# Reading a binder against 4-carboxymuconolactone decarboxylase

Target sequence: MIEYPENYLTFQEMFPELIQAHEHAGTLARNVGPIDVKTGHLIQLAACVALRSEGGAHSHARRAIAAGASSEEIYHMIALLVDTVGFSTAAAAFSWMNDIIGTNL
Starting binder sequence: GRRRRRDDDFFDDLEELEELLDAAEDALNRGASNRELRQLAFAIGKVADRLEAAADRLSPDEREVFDEGSERFIALLAALIRRR

Folding the sequences together gives this model.
């Protein structure tokens, strides 16, 4: 049995400068104008729904909630999207948001 | 049997959509858990995907039933918004 280094790096450990740059760009974008942090995350959440990116939708929903978004605001965002992204995409988003709302993040 | 039309596959999907929307409305009225509502929403999404993928083959009447389902879904979201 060959003994290998058992070190594996999380993505964050392997690419720390890329992660820092990505996080910095997001922070700059949220802060350059008058849209507040909560609304900014709701906008990015809606974009992730349109892209069918469940992981992105979860991430921005958590951050919108942390910034004060209510479950009612999240459901309203889904309702706004039905005629924009289509019924099936909006129904998927509802399922994804109930994952987050049900965990009480 | 013999009374059924050969192209009833879309009718079966439309019937399923209507049944799921009925179930979701009932679950909401009972105060069902977010887990149950999520499962129903996932099922609704899967049926809606099949119907949208078949959009070229839906008759105008079938498309109308599908679009009315979309309006019912919006009404369910409105009810969730009012729920505290």
């Amino acid at each position: 049995m060959i003994e290998y280094p058992e070190n594996y790096l999380t993505f964050q450990e392997m690419f720390p400068e890329l992660i820092q740059a990505h996080e910095h760009a997001g922070t700059l974008a949220r802060n350059v104008g008058p849209i507040d942090v909560k609304t900014g995350h709701l906008i990015q959440l809606a974009a992730c729904v349109a892209l069918r990116s469940e992981g992105g939708a979860h991430s921005h929903a958590r951050r919108a909630i942390a910034a004060g978004a209510s479950s009612e605001e999240i459901y309203h965002m889904i309702a706004l999207l039905v005629d924009t992204v289509g019924f099936s995409t909006a129904a998927a988003a509802f399922s994804w948001m109930n994952d987050i709302i049900g965990t009480n993040l | 049997g013999r009374r059924r039309r050969r192209d009833d596959d879309f009718f079966d999907d439309l019937e399923e959509l209507e049944e799921l929307l009925d179930a979701a409305e009932d679950a909401l009225n009972r105060g069902a858990s977010n887990r149950e509502l999520r499962q129903l929403a996932f099922a609704i999404g899967k049926v809606a995907d099949r119907l949208e993928a078949a959009a070229d083959r839906l008759s105008p009447d079938e498309r109308e039933v599908f679009d009315e389902g979309s309006e019912r879904f919006i009404a369910l979201l409105a009810a969730l918004i009012r729920r505290r």

Every structure and binding effect described here is computed, and however plausible it looks, it is a prediction and not a measurement.

## 1. Ile81 to His

What happens if a greasy side chain near the binder's C-terminal end becomes a polar ring? Ile81 sits on helix 3, where it rests against the target's Tyr75 and His76. The edit puts histidine there.

The predicted effect is negative, a plain loss, so the parent sequence stays as it is. The model no longer settles on a reliable arrangement of the complex, so there are no new contacts to read. A likely reason is that histidine is more polar than isoleucine and gives up some of the nonpolar contact.

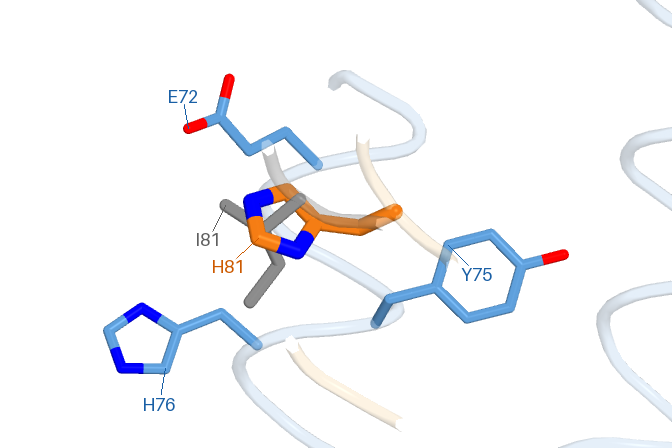
Ile81 to His, with the old side chain in gray, the new one in orange, and the target's Glu72, Tyr75 and His76 in blue. Dashes in these pictures mark polar contacts in a single prediction; some don't hold up in repeat predictions, and the text doesn't count them.

## 2. Gly45 to Met

Can a position with no side chain be put to work? Gly45, in helix 2, only grazes the target's Ala91. The edit gives it methionine's long, nonpolar side chain.

In silico, the variant outperforms its parent by a wide margin, and Met45 is carried forward. Met45 now lies against the target's Ala91 and Ala92, and its backbone hydrogen-bonds to Ser88. Nearby, the binder's Arg38 gains a backbone hydrogen bond to Ser95, Asn34 reaches Gly102, and Glu52 trades its bond to Ser88 for one to the backbone of Phe87. The likely reason is nonpolar surface: methionine supplies it beside two alanines, where glycine had none to offer.

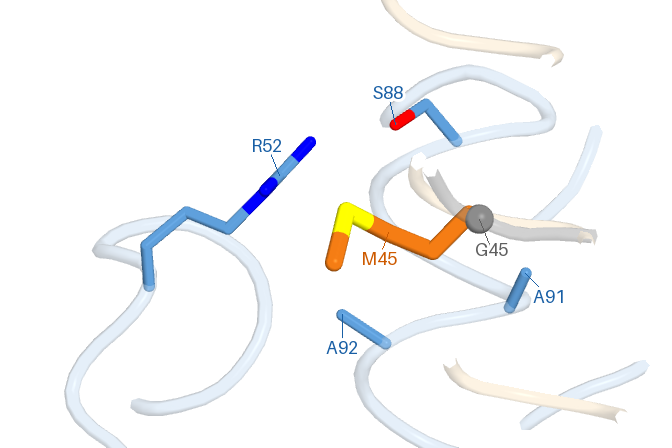
Gly45 to Met, shown with the target's Arg52, Ser88, Ala91 and Ala92.

## 3. Ala48 to Met

If methionine suits position 45, what does it do three residues along the same helix? Ala48 is small, and it already touches the target's Phe87 and Ser88. The edit replaces it with the much longer methionine.

Predicted binding is far weaker, and the parent sequence keeps its alanine. The model finds no dependable placement for this variant, so its contacts can't be described. Size is the probable problem: a spot that alanine fills while touching the target may have no room for a longer side chain.

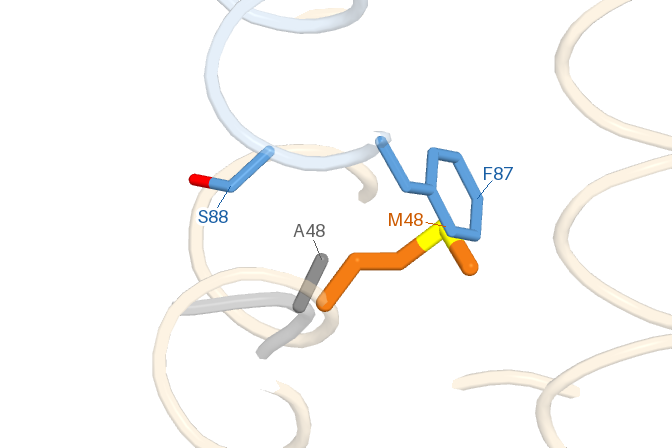
Ala48 to Met, laid onto the earlier design's pose, with the target's Phe87 and Ser88.

## 4. Arg38 to Lys and Phe42 to His

Does it matter which positive charge faces an acid, and does a ring at the margin need to be greasy? Two edits on helix 2 arrive together. Arg38 forms a salt bridge with the target's Asp99 and touches Ser95, to which its backbone also hydrogen-bonds. Phe42 only brushes Ser95. They become lysine and histidine.

The pair comes out far ahead in the prediction, and both edits join the parent sequence. Lys38 keeps the salt bridge and the backbone bond, and its side chain adds a hydrogen bond to Ser95. His42 still only brushes Ser95, while Asn34 loses its contact with Gly102. The added bond at 38 may contribute, but with both edits made at once, neither can be given the credit.

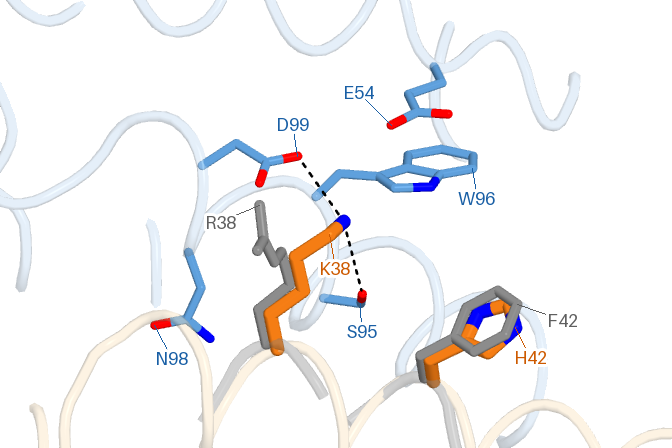
Arg38 to Lys and Phe42 to His, with the target's Glu54, Ser95, Trp96, Asn98 and Asp99.

## 5. Lys38 to Ile

How much does the charge at position 38 count for? Lys38 now pairs with the target's Asp99 and hydrogen-bonds to Ser95 through both side chain and backbone. The edit exchanges it for isoleucine, which has neither charge nor polar group.

A large predicted loss follows, so lysine stays. Ile38 touches only the target's Asn98, and every listed contact with Ser95 and Asp99 is gone. The disturbance spreads: the binder's Asn34 drops its hydrogen bond to the backbone of Ile101, and Ile44 leaves Ala91. The inference is simple, since isoleucine cannot form a salt bridge with an aspartate.

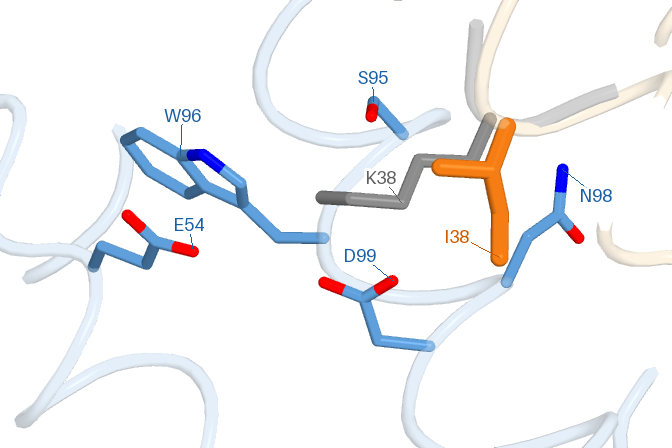
Lys38 to Ile, with the target's Glu54, Ser95, Trp96, Asn98 and Asp99.

## 6. Phe66 to Lys and Phe73 to Tyr

What if helix 3 gives up some of its grease? Phe66 lies against the target's Phe87. Phe73 is far busier, touching Ile78, Val82, Phe87, Ala90, Ala91 and Phe94. Together they become lysine and tyrosine.

The double variant underperforms badly in silico, and the parent sequence keeps both phenylalanines. The complex is no longer modelled with confidence, which leaves no contacts to compare. Both edits bring polarity to nonpolar surroundings, a charge in one case and a hydroxyl in the other, and that probably hurts. How the damage divides between them remains open.

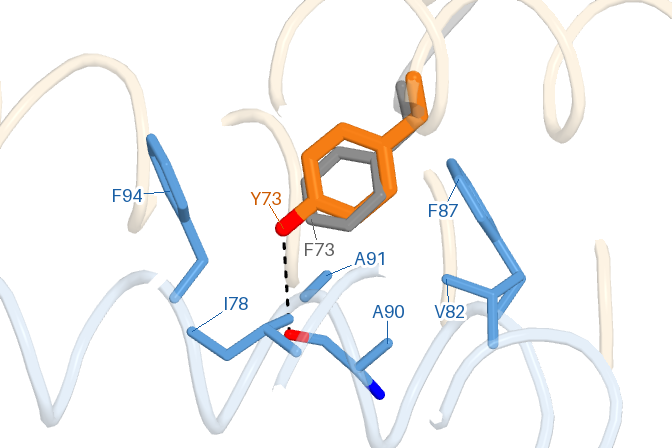
Phe73 to Tyr, with the target's Ile78, Val82, Phe87, Ala90, Ala91 and Phe94.

## 7. Asn34 to Asp and His42 to Leu

Can an amide become an acid while a neighboring ring becomes a greasy chain? On helix 2, the side chain of Asn34 hydrogen-bonds to the backbone of the target's Ile101, and His42 grazes Ser95. This round turns them into aspartate and leucine.

Binding is predicted to be much weaker, and neither edit is kept. The modelled complex loses its definition, so the fate of the bond to Ile101 is unknown. Aspartate brings a negative charge where the amide was neutral, which may matter, but this round cannot separate that from the change at 42.

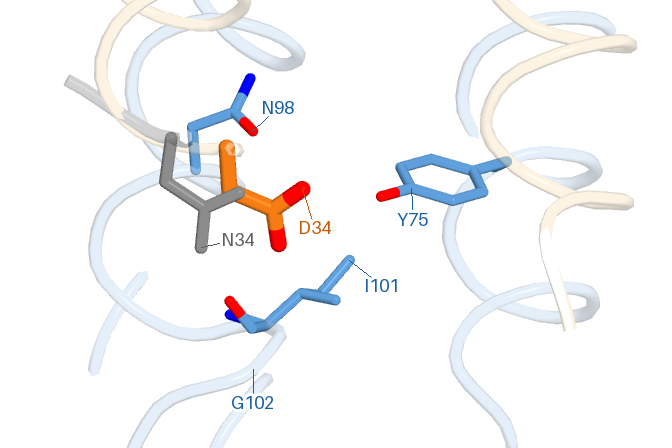
Asn34 to Asp, laid onto the earlier design's pose, with the target's Tyr75, Asn98, Ile101 and Gly102.

## 8. Arg83 to Pro

Does the tail of the binder take part at all? Arg83 lies in the loop after helix 3 and has no lasting contact with the target. The edit makes it proline, which is uncharged and rigid.

The prediction barely moves: the variant is about level with its parent, which remains in place. Pro83 makes no steady contact either, though nearby Ile81 lets go of the target's Glu72. The natural reading is that a side chain not engaged with the target has little to lose.

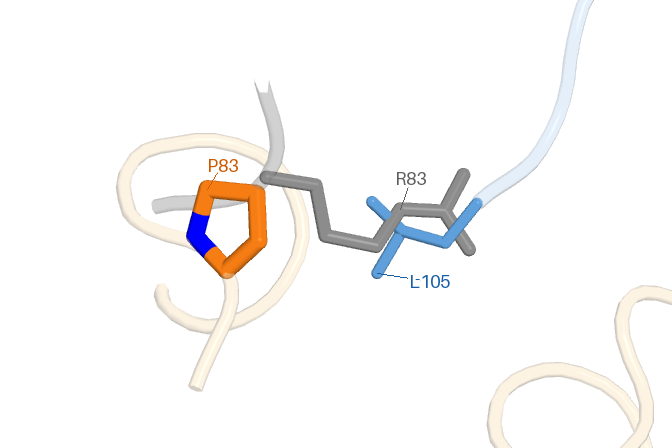
Arg83 to Pro, with the target's Leu105.

## 9. His42 to Leu

What does leucine do at position 42 when nothing else changes? His42 makes only a glancing contact with the target's Ser95, so there seems to be little at stake. The edit swaps the polar ring for a nonpolar chain.

Yet the predicted effect is strongly negative, and histidine stays. The model offers no trustworthy pose for the variant. The slight contact at 42 doesn't explain so large a drop. Greasiness alone is a poor answer, because an earlier parent sequence carried phenylalanine here. Phenylalanine and histidine do share an aromatic ring that leucine lacks, but that is only a hint.

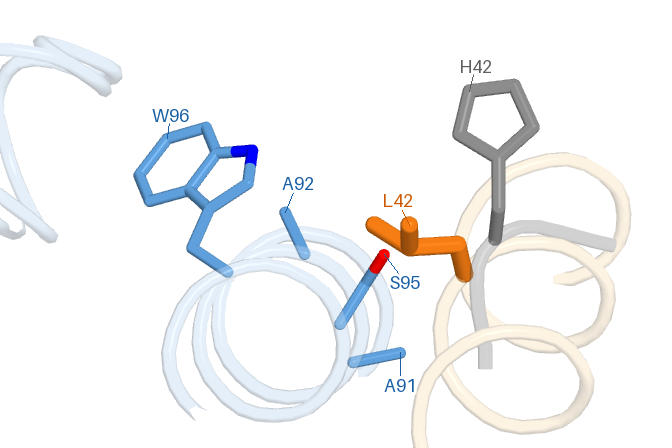
His42 to Leu, laid onto the earlier design's pose, with the target's Ala91, Ala92, Ser95 and Trp96.

## 10. Glu52 to Asp

If the charge stays the same, does the length of the side chain matter? Glu52, on helix 2, uses its side chain to hydrogen-bond to the backbone of the target's Phe87 and Ser88, and it also rests on Ser88. Aspartate is the same acid on a shorter stem.

It comes out behind in the prediction, by a clear but not extreme margin, and glutamate remains. Asp52 keeps a hydrogen bond to Ser88 but loses the one to Phe87. Further off, Asn34 exchanges its bond to Ile101 for bonds to Tyr75 and Asn98, and Lys38 loses its side-chain bond to Ser95. The shorter reach of aspartate is the likely cause.

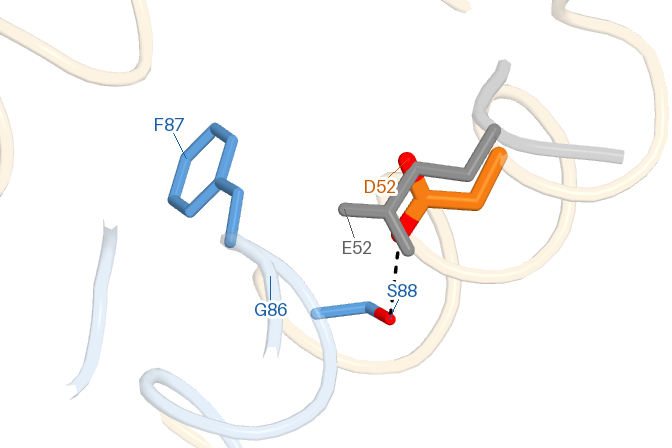
Glu52 to Asp, with the target's Gly86, Phe87 and Ser88.

## 11. Ala48 to Leu

Would a more compact greasy residue than methionine fit at position 48? Ala48 still sits against the target's Phe87 and Ser88. The edit offers leucine, shorter than methionine but much bulkier than alanine.

Leucine also brings a large predicted loss, and the parent sequence holds on to alanine. Once more the model cannot place the complex reliably, so no contacts can be listed. Leucine and methionine differ in shape but share the extra bulk, which makes lack of space the simplest inference.

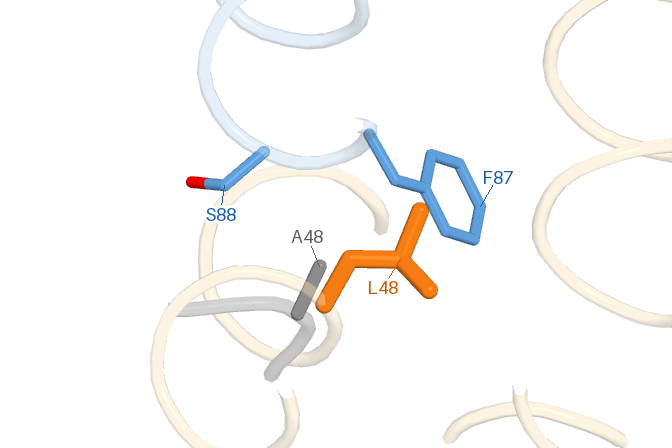
Ala48 to Leu, laid onto the earlier design's pose, with the target's Phe87 and Ser88.

## 12. Ala41 to Leu and Asp49 to Gly

What if one helix 2 position gains bulk while another loses its side chain? Ala41 touches the target's Phe94 and Ser95. Asp49 forms a salt bridge with Arg52 and a hydrogen bond to Ser88. They become leucine and glycine.

This variant falls far behind its parent in silico, and both edits are dropped. The binder shifts on the target. Leu41 keeps Phe94 but not Ser95, while Gly49 only skims Phe87 and Ser88. Leu17 leaves Phe87, and Asn34 loses its bond to Ile101. Glycine has no charge to offer Arg52, which probably costs something, but the share due to Leu41 is unknown.

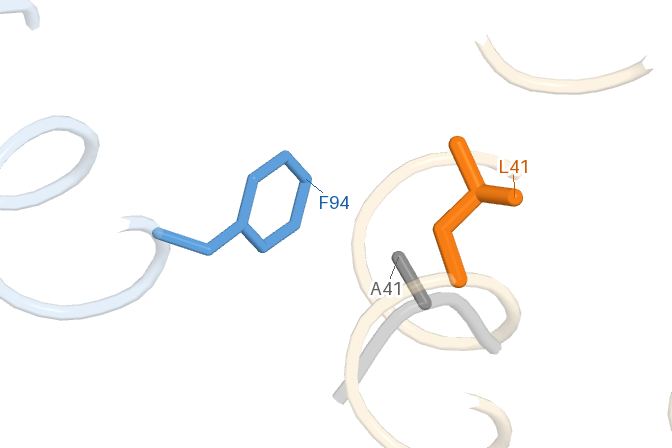
Ala41 to Leu, with the old binder laid onto the new pose and the target's Phe94.

## 13. Asp49 to Phe

Can an aromatic ring stand in for the acid at position 49? In the parent sequence, Asp49 still pairs with the target's Arg52 and hydrogen-bonds to Ser88. The edit, alone this time, installs phenylalanine.

Predicted binding is much weaker, so aspartate stays. Phe49 scarcely meets Arg52 or Ser88, and the salt bridge is gone. Glu52 picks up a hydrogen bond to Ser88, while Met45 loses its backbone bond to that same residue. The probable reason is the missing negative charge opposite an arginine.

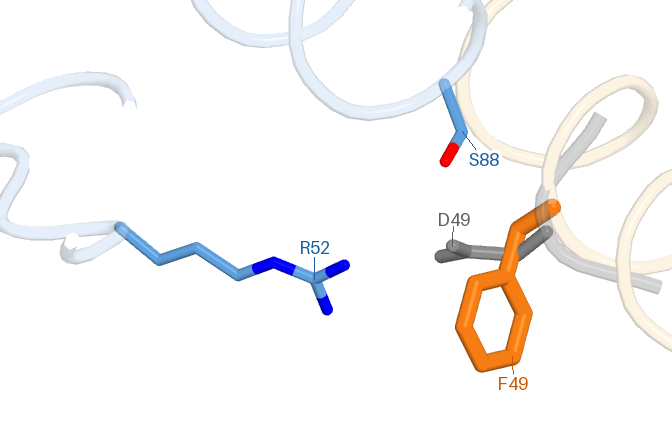
Asp49 to Phe, with the target's Arg52 and Ser88.

## 14. Leu77 to Phe

How particular is a greasy contact about the shape of its partner? Leu77, on helix 3, touches the target's Tyr75, Ile78, Ala79 and Phe94. The edit replaces it with phenylalanine, which is also nonpolar but larger and aromatic.

The two are predicted to bind about equally well, and the parent sequence keeps leucine. Phe77 touches the same four target residues. Both side chains are large and nonpolar, so this spot seems to accept either.

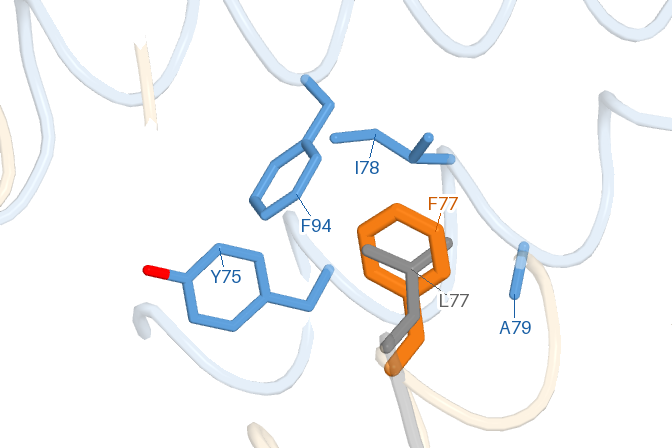
Leu77 to Phe, with the target's Tyr75, Ile78, Ala79 and Phe94.

## 15. His42 to Leu and Ser70 to Lys

Could a new charge on helix 3 make up for leucine at 42? His42 brushes the target's Ser95, and Ser70 touches Phe87. Here leucine replaces the first and lysine the second.

The prediction shows a plain loss, and neither edit is adopted. Lys70 does form a salt bridge with the target's Asp83, and it touches Val82 and Phe87. Leu42 still just brushes Ser95, and Asp49 loses its hydrogen bond to Ser88. Since Leu42 alone was predicted to do great harm, it may account for the loss. What Lys70 would do by itself is untested.

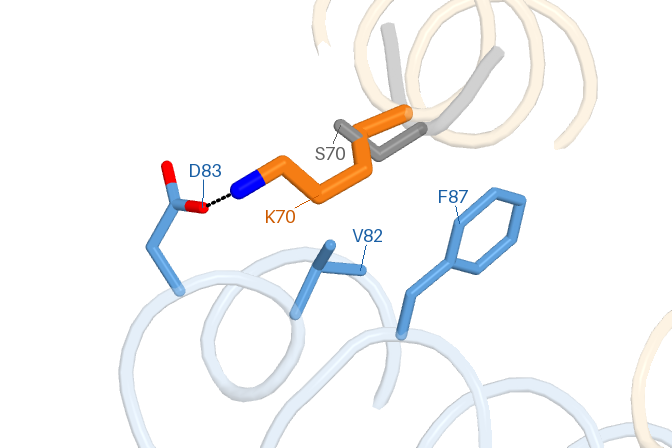
Ser70 to Lys, with the target's Val82, Asp83 and Phe87.

## 16. Phe73 to Arg

What does a full positive charge do at the busiest greasy position? Phe73 touches the target's Ile78, Val82, Phe87, Ala90, Ala91 and Phe94. The edit turns it into arginine.

A large loss is predicted, and phenylalanine keeps its place. The variant has no clearly defined pose, so its contacts remain unknown. Arginine's charge is a poor match for surroundings this nonpolar, which is the likely reason.

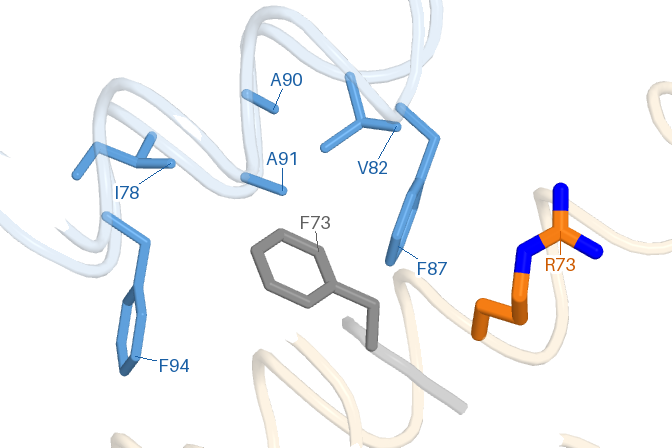
Phe73 to Arg, with the target's Ile78, Val82, Phe87, Ala90, Ala91 and Phe94.

## 17. Asn34 to Asp and Ser70 to Ala

What does aspartate do at 34 when its companion is a small change on helix 3? Asn34 hydrogen-bonds to the backbone of the target's Ile101, and Ser70 rests on Phe87. They become aspartate and alanine.

The variant underperforms in silico by a plain margin, and the parent sequence stands. Asp34 touches Gly102 but no longer bonds to Ile101, whereas Ala70 keeps its contact with Phe87. The lost bond at 34 is therefore the likelier cause, though the pairing leaves this unproven.

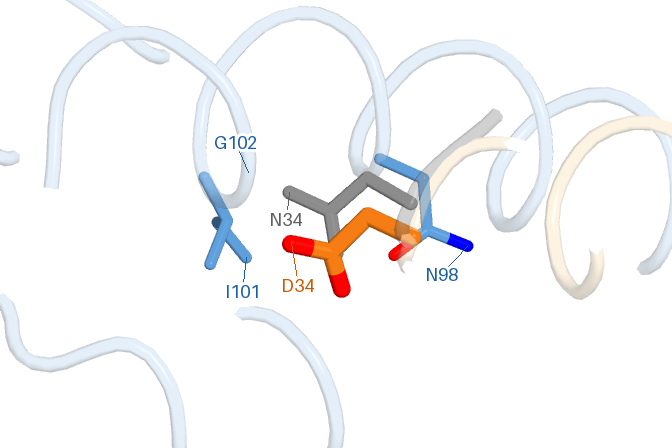
Asn34 to Asp, with the target's Asn98, Ile101 and Gly102.

## What this target wants from a binder

The best design overall is the parent sequence formed in round 4, which carries Lys38, His42 and Met45. It is predicted to bind far better than the starting design.

Final binder sequence: GRRRRRDDDFFDDLEELEELLDAAEDALNRGASNRELKQLAHAIMKVADRLEAAADRLSPDEREVFDEGSERFIALLAALIRRR

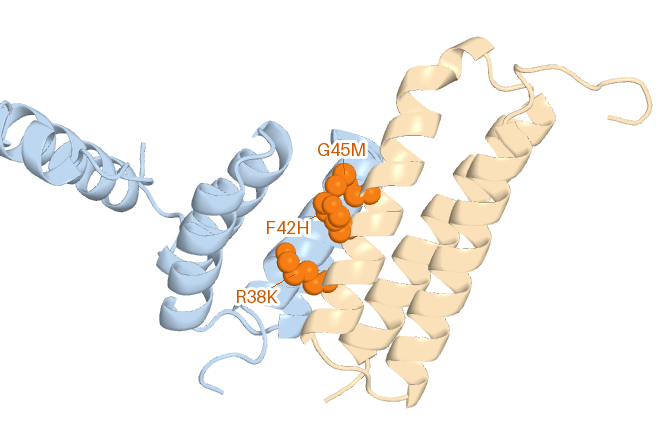
The whole final complex, with the target in pale blue, the binder in pale orange, and the side chains that differ from the start as orange spheres.

The predictions favor a greasy face on helix 3, set against the target's Phe87, Phe94 and their nonpolar neighbors. Phe73 is its center, and a charge there is predicted to be very costly. Tyrosine was tried only alongside a change at Phe66, so its own effect is uncertain. Position 77 wants a large nonpolar side chain, either leucine or phenylalanine, and position 81 favors isoleucine over histidine.

Helix 2 needs more variety. Position 45 rewards a long nonpolar side chain beside Ala91 and Ala92, while position 48 should stay small, since both larger residues tried there are predicted to do badly. The charges should match the target's: a positive one at 38 facing Asp99, with lysine possibly better than arginine, and a negative one at 49 facing Arg52. At 52, glutamate is favored over the shorter aspartate.

Some advice carries more doubt. Asparagine at 34 looks worth keeping for its bond to Ile101, but aspartate was only ever tried alongside another edit. Leucine at 42 is best avoided, though the contacts don't say why. Neither replacement at 70 was tested alone, and position 83 appears to matter little.